Mutational analysis of a nanobody designed against the toxin RelE

The target was RelE, an addiction module toxin from the Parcubacteria group; the sequence used may represent a single domain. The site comprised its N-terminal strand, the helices that follow and part of the neighbouring sheet. The binder was a 118-residue nanobody, numbered sequentially along the chain, as was the target. All structures and binding outcomes were computed rather than measured.

Target sequence: MRRINLTARAQKFLHKLPPKHERQVVGKIASLADNPLPSDSKQLTGYALLRRADIGEYRIIYDTEKTTLFVILIGRRNDSDVYKELRRAM

Starting nanobody: QVQLQESGGGLVQAGGSLRLSCAASGSTISGKLVGWYRQAPGKEREFVAAIFGGGATLYADSVKGRFTISRDNAKNTVYLQMNSLKPEDTAVYYCAVDRGYYNDPEYWGQGTQVTVSS

Here is the predicted structure of the unmutated complex.
């Protein structure tokens, strides 16, 4: 399992979730740390090195390298401000 | 400017228990991702357990059911309760906090030795 890093924005979002939703998102993050390229993930449009994957109502935007899963942003799937938040997280 | 100090390691017989502490100073670790890692001689550092800001936990398969991670925000400290210890748990144990910046180095403690004799 890769080491997991979360940006400050991703940590703040995750911390505010109801406990059940936090566990679901954390579980997905752990799954991505084991396999960062699951069939339900996609390259993020406009960002060649970033990927997205979903769990329930939530979207995880991440980058992966040999040894580390970098969780850049976590948000709701229908949040149209994702690119604005992404530039702030990076 | 967070400094991390691990403590609670030592020599213990197989089947025994230890409680490790990771005390932080200089900055709060409340709400931050904190993890325990270990490194045995000649091996790469490996993940053991993590606790997220909201209280969710993760464990490596090799320790699940035997180890418990917890946090005391008032003491700015994270704990690792290690039960049913095995010789293969022998390692230097490190805690690390995620600073929350992309590609920044994590803050690590100096480590505490755990030795489990058969």
């Amino acid at each position: 399992m890769r080491r997991i890093n979360l940006t400050a924005r991703a940590q703040k979002f995750l911390h505010k979730l109801p406990p059940k939703h936090e566990r679901q998102v954390v579980g997905k993050i752990a799954s991505l740390a084991d396999n960062p390229l699951p069939s339900d993930s996609k390259q993020l449009t406009g960002y060649a090195l970033l990927r997205r994957a979903d769990i329930g109502e939530y979207r995880i935007i991440y980058d992966t390298e040999k040894t580390t899963l970098f969780v850049i942003l976590i948000g709701r799937r229908n949040d149209s401000d994702v690119y604005k938040e992404l530039r702030r997280a990076m | 400017q967070v400094q991390l100090q691990e403590s609670g390691g030592g020599l213990v017989q197989a089947g025994g228990s230890l409680r490790l502490s990771c005390a932080a100073s200089g900055s709060t670790i409340s709400g931050k991702l904190v993890g325990w890692y270990r490194q045995a001689p000649g091996k790469e550092r490996e993940f053991v357990a993590a606790i997220f800001g909201g209280g969710a936990t993760l464990y490596a398969d090799s320790v699940k059911g035997r180890f418990t991670i917890s946090r005391d925000n008032a003491k700015n400290t994270v704990y690792l309760q290690m039960n049913s210890l095995k010789p293969e748990d022998t390692a230097v144990y490190y805690c690390a906090v995620d600073r929350g910046y992309y590609n920044d180095p994590e803050y690590w403690g100096q480590g505490t030795q755990v030795t489990v004799s058969s």

In the starting model, CDR1 lay against target I4 and Q11, CDR2 against the helices, and CDR3 along the N-terminal strand and across to target D63. Framework residues met target M1 and R3. Each trial introduced mutations into the reference, meaning the best nanobody obtained up to that point.

(1) After D98L+Y102W, the binder showed a large predicted loss in affinity relative to the reference. In CDR3, D98 had hydrogen-bonded to target N5 and the L6 backbone, while Y102 had bonded to target D63 and rested on F70 and I72. Leucine has no polar side chain, and tryptophan lacks the tyrosine hydroxyl. No reliable pose emerged, and the two effects could not be separated.

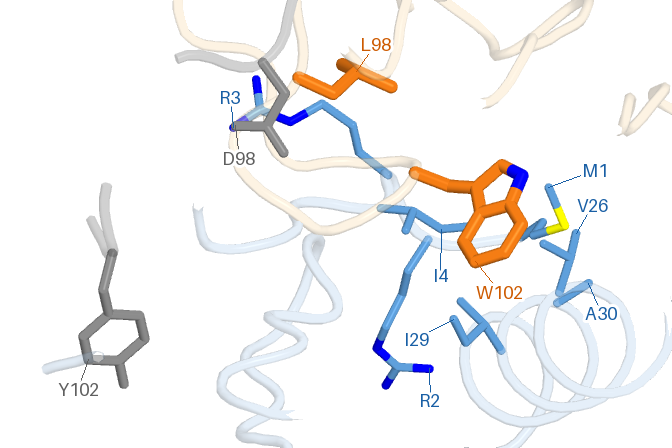
D98L+Y102W overlaid on the reference pose near target R3, I4 and V26, with old side chains gray, new ones orange and target residues blue. These views use one predicted model apiece and draw its polar contacts as dashes; the text counts only contacts that most of the models share.

(2) When L58N+D98Y was introduced, predicted binding was greatly weakened. L58 in CDR2 had covered target V26 and A30, a nonpolar patch that offers little to an amide. Tyrosine at 98 also put a bulky ring where aspartate had met the target strand. Either could explain why the complex could not be modelled confidently.

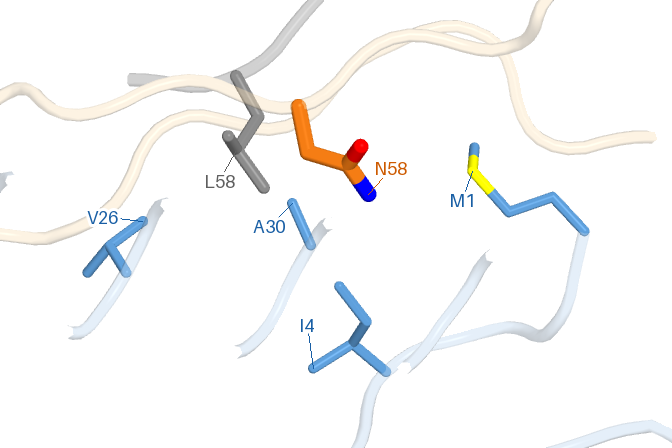
L58N with target I4, V26 and A30.

(3) The pair G54A+G55Y was predicted to be a severe regression from the reference. The backbone of CDR2 G54 had bonded to target H15 and E22, and G55 had only grazed E22. Glycine permits turns that other residues resist, so the loop may have been distorted, although there was no dependable pose to confirm this.

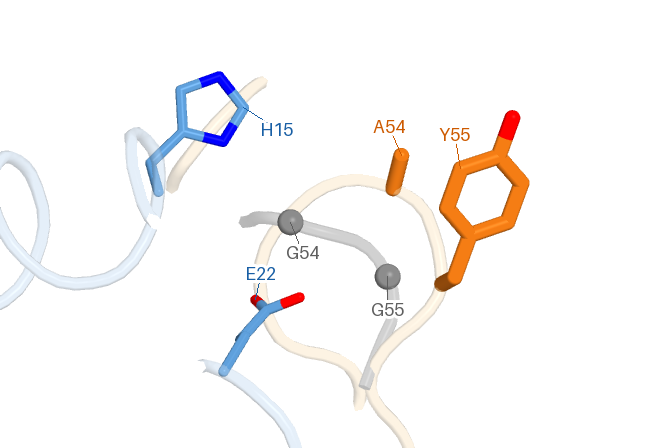
G54A+G55Y overlaid on the reference pose beside target H15 and E22.

(4) After G31S+Y102M, the binder was expected to hold the target far more loosely, and its placement was uncertain. G31 in CDR1 had made only marginal contact with target Q11. Methionine at 102 remained hydrophobic but could not donate a hydrogen bond to target D63, which made it the likelier, though unproven, cause.

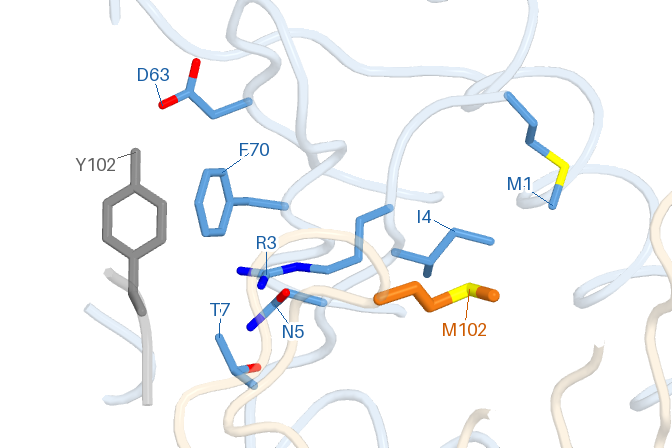
Y102M overlaid on the reference pose near target N5, D63 and F70.

(5) Versus the reference, the L33F+D98A variant was probably a much weaker binder. L33 in CDR1 had leaned on target I4 and bonded to Q11 through its backbone. Phenylalanine may have crowded that space, while alanine removed the polar contacts of D98 and offered little packing in return. The model settled on no clear arrangement.

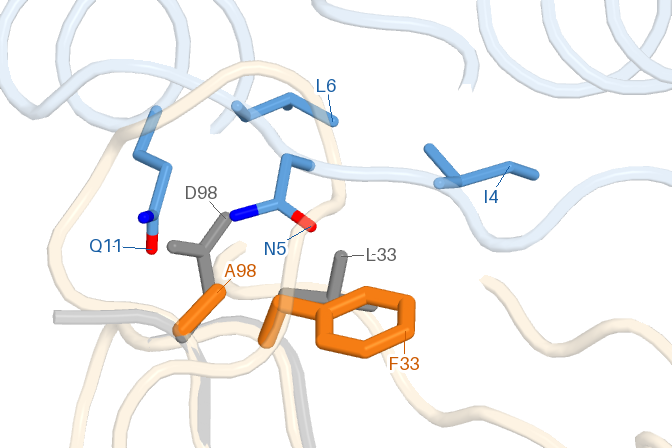
L33F+D98A overlaid on the reference pose with target I4, N5, L6 and Q11.

(6) For D98L+P105D, the prediction was that binding improved. L98 exchanged the aspartate's hydrogen bonds for packing against target R3 and N5, while position 105 in CDR3 made no persistent contact before or after. Binder A56 gained a backbone bond to target E22 and contact with R23, and binder Y101 bonded to target D63. Binder G100 lost its backbone bond to target A8, and binder Y102 left target I72. Since D98L had also been present in trial 1, its value apparently depended on context; removing the proline may have let the loop resettle. Both mutations were carried forward.

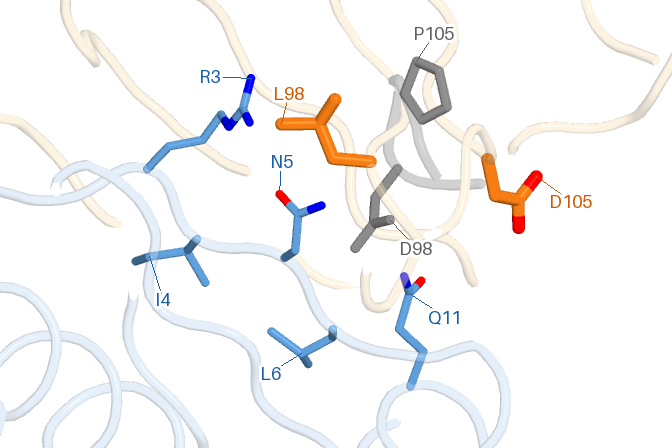
D98L+P105D with target R3, N5 and L6.

(7) After F52Y+Y102S, the computed affinity fell far below that of the new reference, with no trustworthy pose. F52 in CDR2 had sat among target L6, L14 and V26, where an added hydroxyl might be buried without a partner. Serine at 102 kept a hydroxyl but was probably too short to reach target D63 or cover F70.

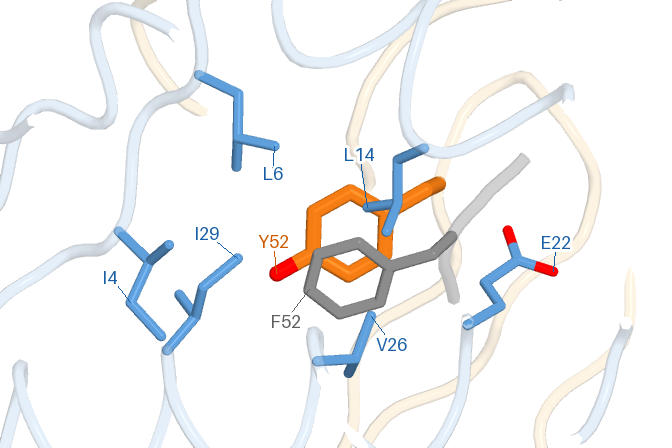
F52Y among target L6, L14 and V26.

(8) When K32V+L58M was introduced, predicted binding was improved. Position 32 in CDR1 only brushed target Q11 as either residue. L58 had by then been in contact with target A30 alone, whereas M58 spread across I4, V26, I29 and A30. Binder Y37 also gained a bond to the target I4 backbone, and binder F47 came against I4. The longer, flexible methionine plausibly filled this hydrophobic patch better, though its effect was not isolated. The variant became the reference.

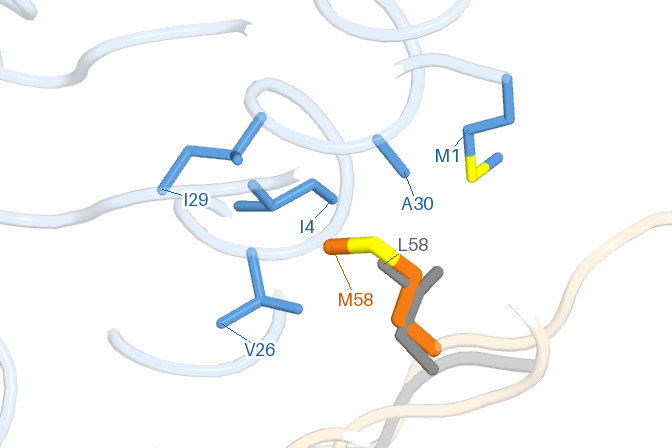
L58M with target I4, V26, I29 and A30.

(9) The double reversion M58L+D105P amounted to a large predicted regression, and no convincing complex formed. It gave up methionine's reach across the patch around target I29 and returned a rigid proline to CDR3. Because L58 had served in trial 6, the result suggested that position 105 mattered despite lacking steady target contact, although V32 also distinguished the two designs.

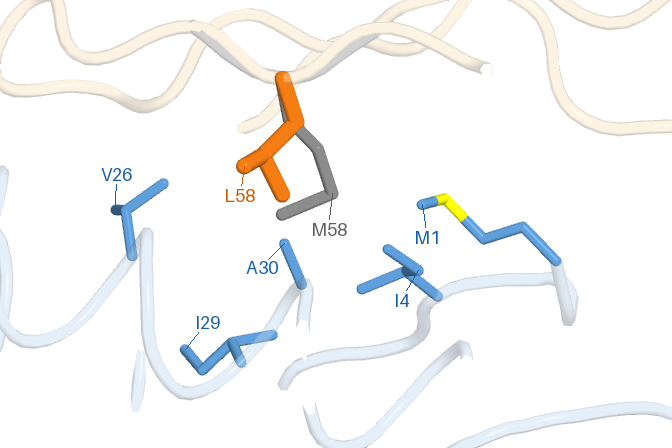
M58L overlaid on the reference pose with target I4, V26, I29 and A30.

(10) After F52L+Y102N, the modelled binder held the target much more loosely than the reference did. Leucine may have underfilled the space between target L6, L14 and V26, and asparagine may have fallen short of target D63, the partner of Y102. Without a reliable pose, both explanations remained conjectural.

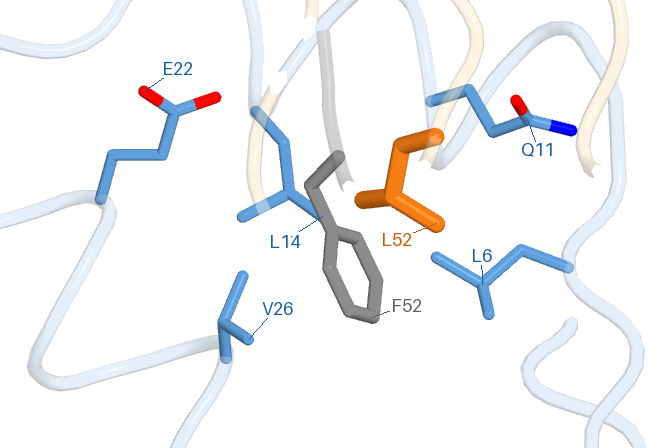
F52L with target L6, L14 and V26.

(11) Versus the reference, L33I+L98M was predicted to be the weaker binder. I33 still lay against target L6 and Q11 but lost the backbone bond to Q11. M98 kept the backbone pairing with target L6 that L98 had acquired, shifted its packing from N5 to I4 and bonded to Q11 through its backbone. Binder R99 gained contact with target Q11, and binder G100 switched its bond from target N5 to L6. Framework Y37 and F47 both lost their hold on target I4, which may have outweighed the gains.

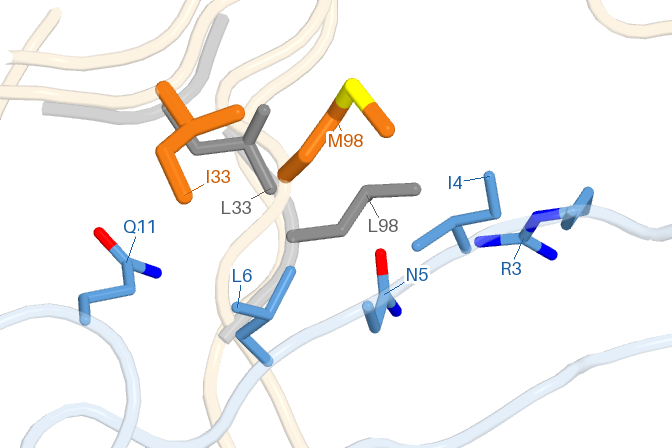
L33I+L98M with target I4, N5, L6 and Q11.

(12) With R99N+G100Y, predicted binding deteriorated sharply and the pose became unreliable. R99 in CDR3 had only skimmed target N5 to A8 and Q11, whereas the G100 backbone had bonded to target N5. A large ring in place of glycine may have hindered the loop's close approach to the strand.

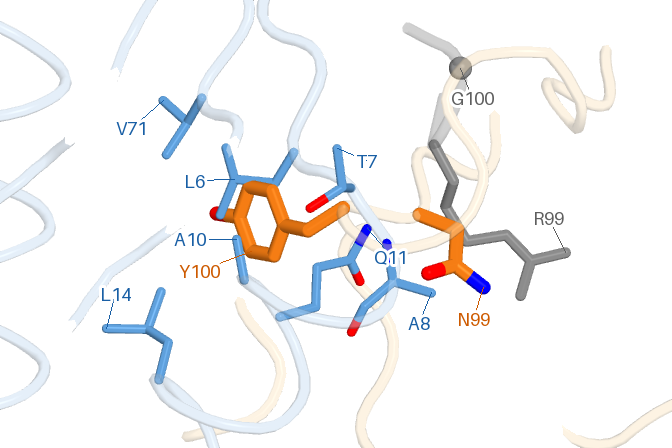
R99N+G100Y overlaid on the reference pose near target L6, T7, A8 and Q11.

(13) After F52W+A56N, the binder showed a large computed loss in affinity and could not be placed with confidence. Tryptophan may have overfilled the hydrophobic space occupied by F52. A56 in CDR2 had fitted against target E22, R23 and V26, with a backbone bond to E22, and perhaps had no room to grow.

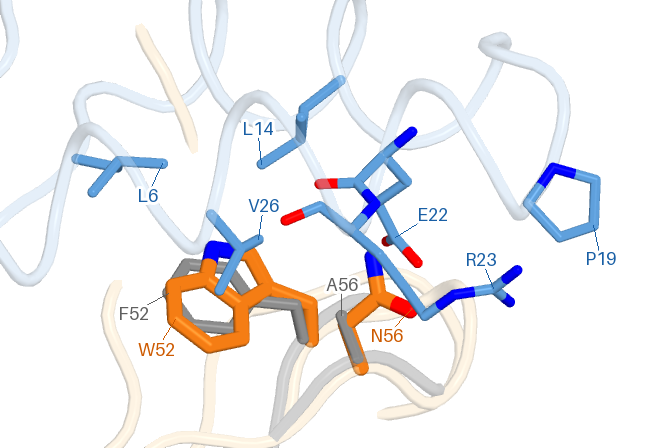
F52W+A56N overlaid on the reference pose with target L6, L14, E22, R23 and V26.

(14) When G55H+Y101K was introduced, binding was predicted to be greatly weakened, and no credible pose resulted. Y101 in CDR3 had bonded to target D63 and covered F70, I72 and M90. Lysine could in principle pair with an aspartate, but offers no broad ring for that nonpolar surface. Histidine also replaced a CDR2 glycine beside target E22, confounding the result.

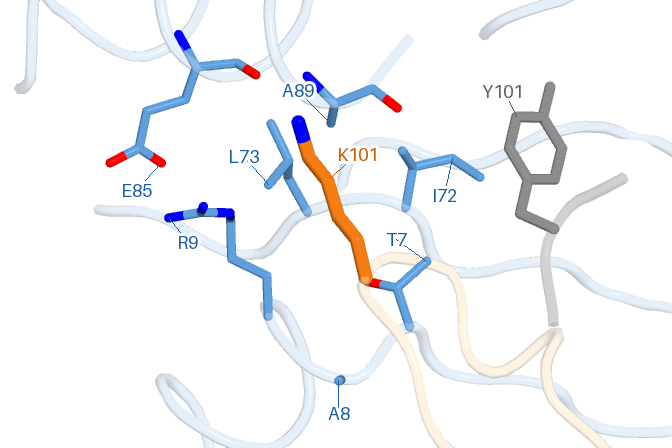
Y101K overlaid on the reference pose near target T7, A8, R9 and I72.

(15) The combination V32A+Y102T was, by prediction, a major regression, again without a well-defined complex. V32 had scarcely met target Q11, so the more obvious liability was the short threonine replacing the tyrosine that bonded to target D63. An effect of alanine on CDR1 could not be excluded.

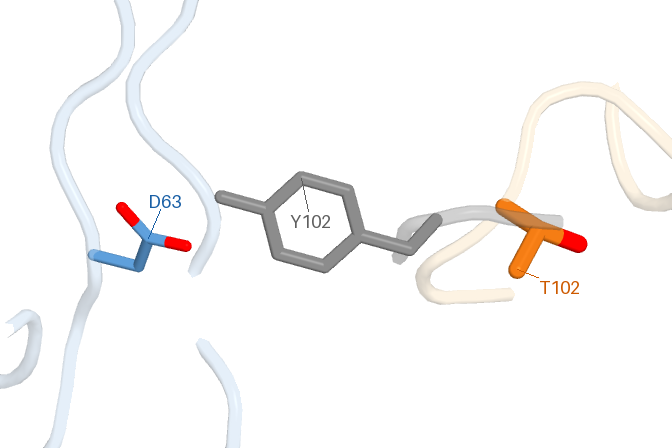
Y102T with target D63.

(16) After R99F+Y102T, the binder was predicted to grip the target far more loosely. F99 settled against target Q11, but T102 made no bond to target D63 and only grazed F70. Binder G53 gained a backbone bond to target H15 and binder L98 met target R3, while binder L33 and F47 lost target L6 and I4, respectively. The recurrence of Y102T implicated the missing D63 bond without proving its role.

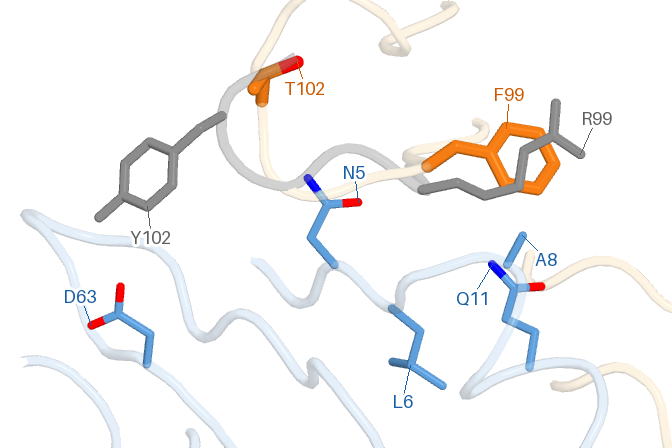
R99F+Y102T with target N5, Q11 and D63.

(17) Versus the reference, Y59D+G100R was probably much the weaker binder, and its pose was unresolved. Y59 in CDR2 had made only slight contact with target M1. As in trial 12, a large side chain replaced G100 and may have disturbed its backbone bond to target N5, although the new charge at 59 could also have contributed.

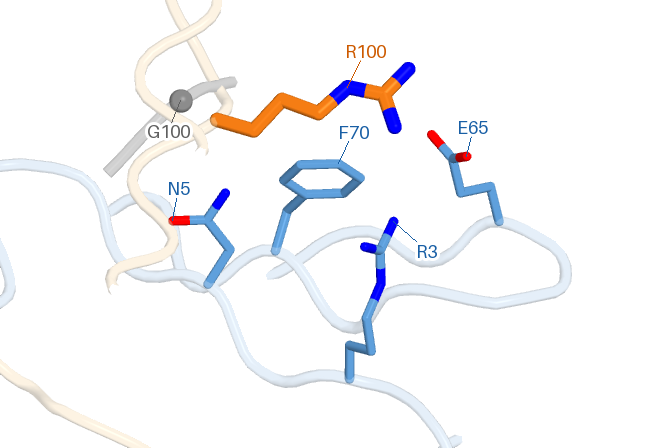
G100R near target R3, N5, E65 and F70.

(18) For G54R+R99K, the model indicated that binding deteriorated greatly. R54 kept the backbone bond to target E22, lay against H15, P19 and E22, and bonded to the L17 backbone. K99, like arginine, touched the target only lightly, and binder Y101 lost contact with target M90. The contacts did not explain so large a decline; strain from replacing glycine was one possibility.

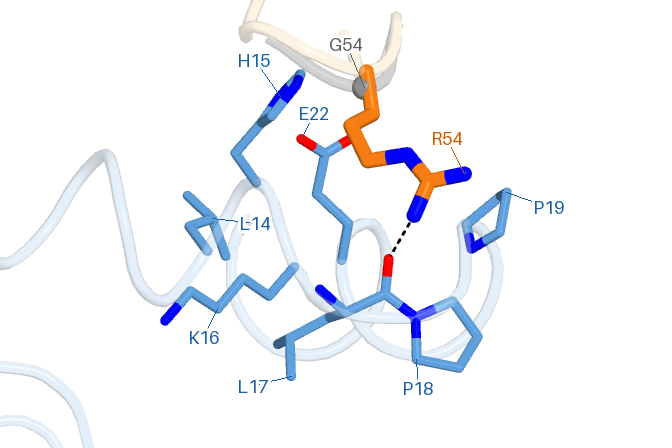
G54R with target H15, L17, P19 and E22.

The best design overall was that of trial 8, carrying K32V+L58M+D98L+P105D. It was predicted to bind far better than the starting nanobody, with moderate confidence in the modelled interface.

Final nanobody: QVQLQESGGGLVQAGGSLRLSCAASGSTISGVLVGWYRQAPGKEREFVAAIFGGGATMYADSVKGRFTISRDNAKNTVYLQMNSLKPEDTAVYYCAVLRGYYNDDEYWGQGTQVTVSS

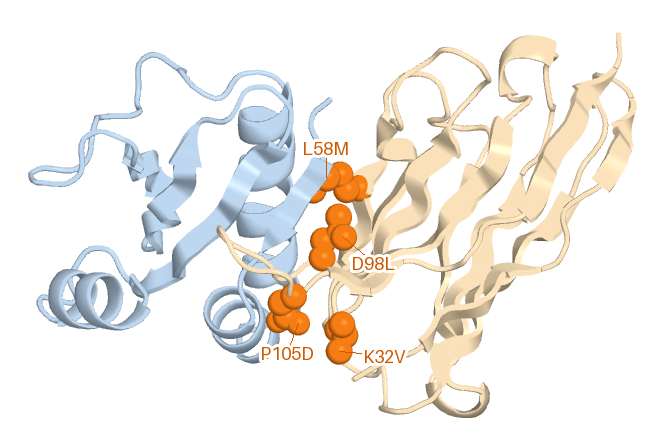
The final complex, with the target pale blue, the binder pale orange and side chains that differ from the start shown as orange spheres.

Because mutations were always paired, preferences at single positions remained inferences. The predictions favored a binder that covered the target's hydrophobic surface with closely fitting side chains: phenylalanine at 52 against target L6, L14 and V26, methionine at 58 across target I4, V26, I29 and A30, leucine at 33 beside target L6 and Q11, and a small alanine at 56 against the helix. Along the target's N-terminal strand, they favored leucine at 98 accompanied by aspartate at 105, with backbone bonds from binder 98 and 100 to target L6 and N5. Binder Y37 and F47 held target I4, and binder E106, never varied, formed a salt bridge with target R3. Tyrosines at 101 and 102 supplied hydrogen bonds to target D63, with the ring of 101 also covering target F70, I72 and M90. The changes to avoid, on these predictions, were replacing either tyrosine, altering the size or polarity of F52, restoring proline at 105 alongside L98, and adding side chains to the glycines at 54, 55 and 100, even where this created new contacts.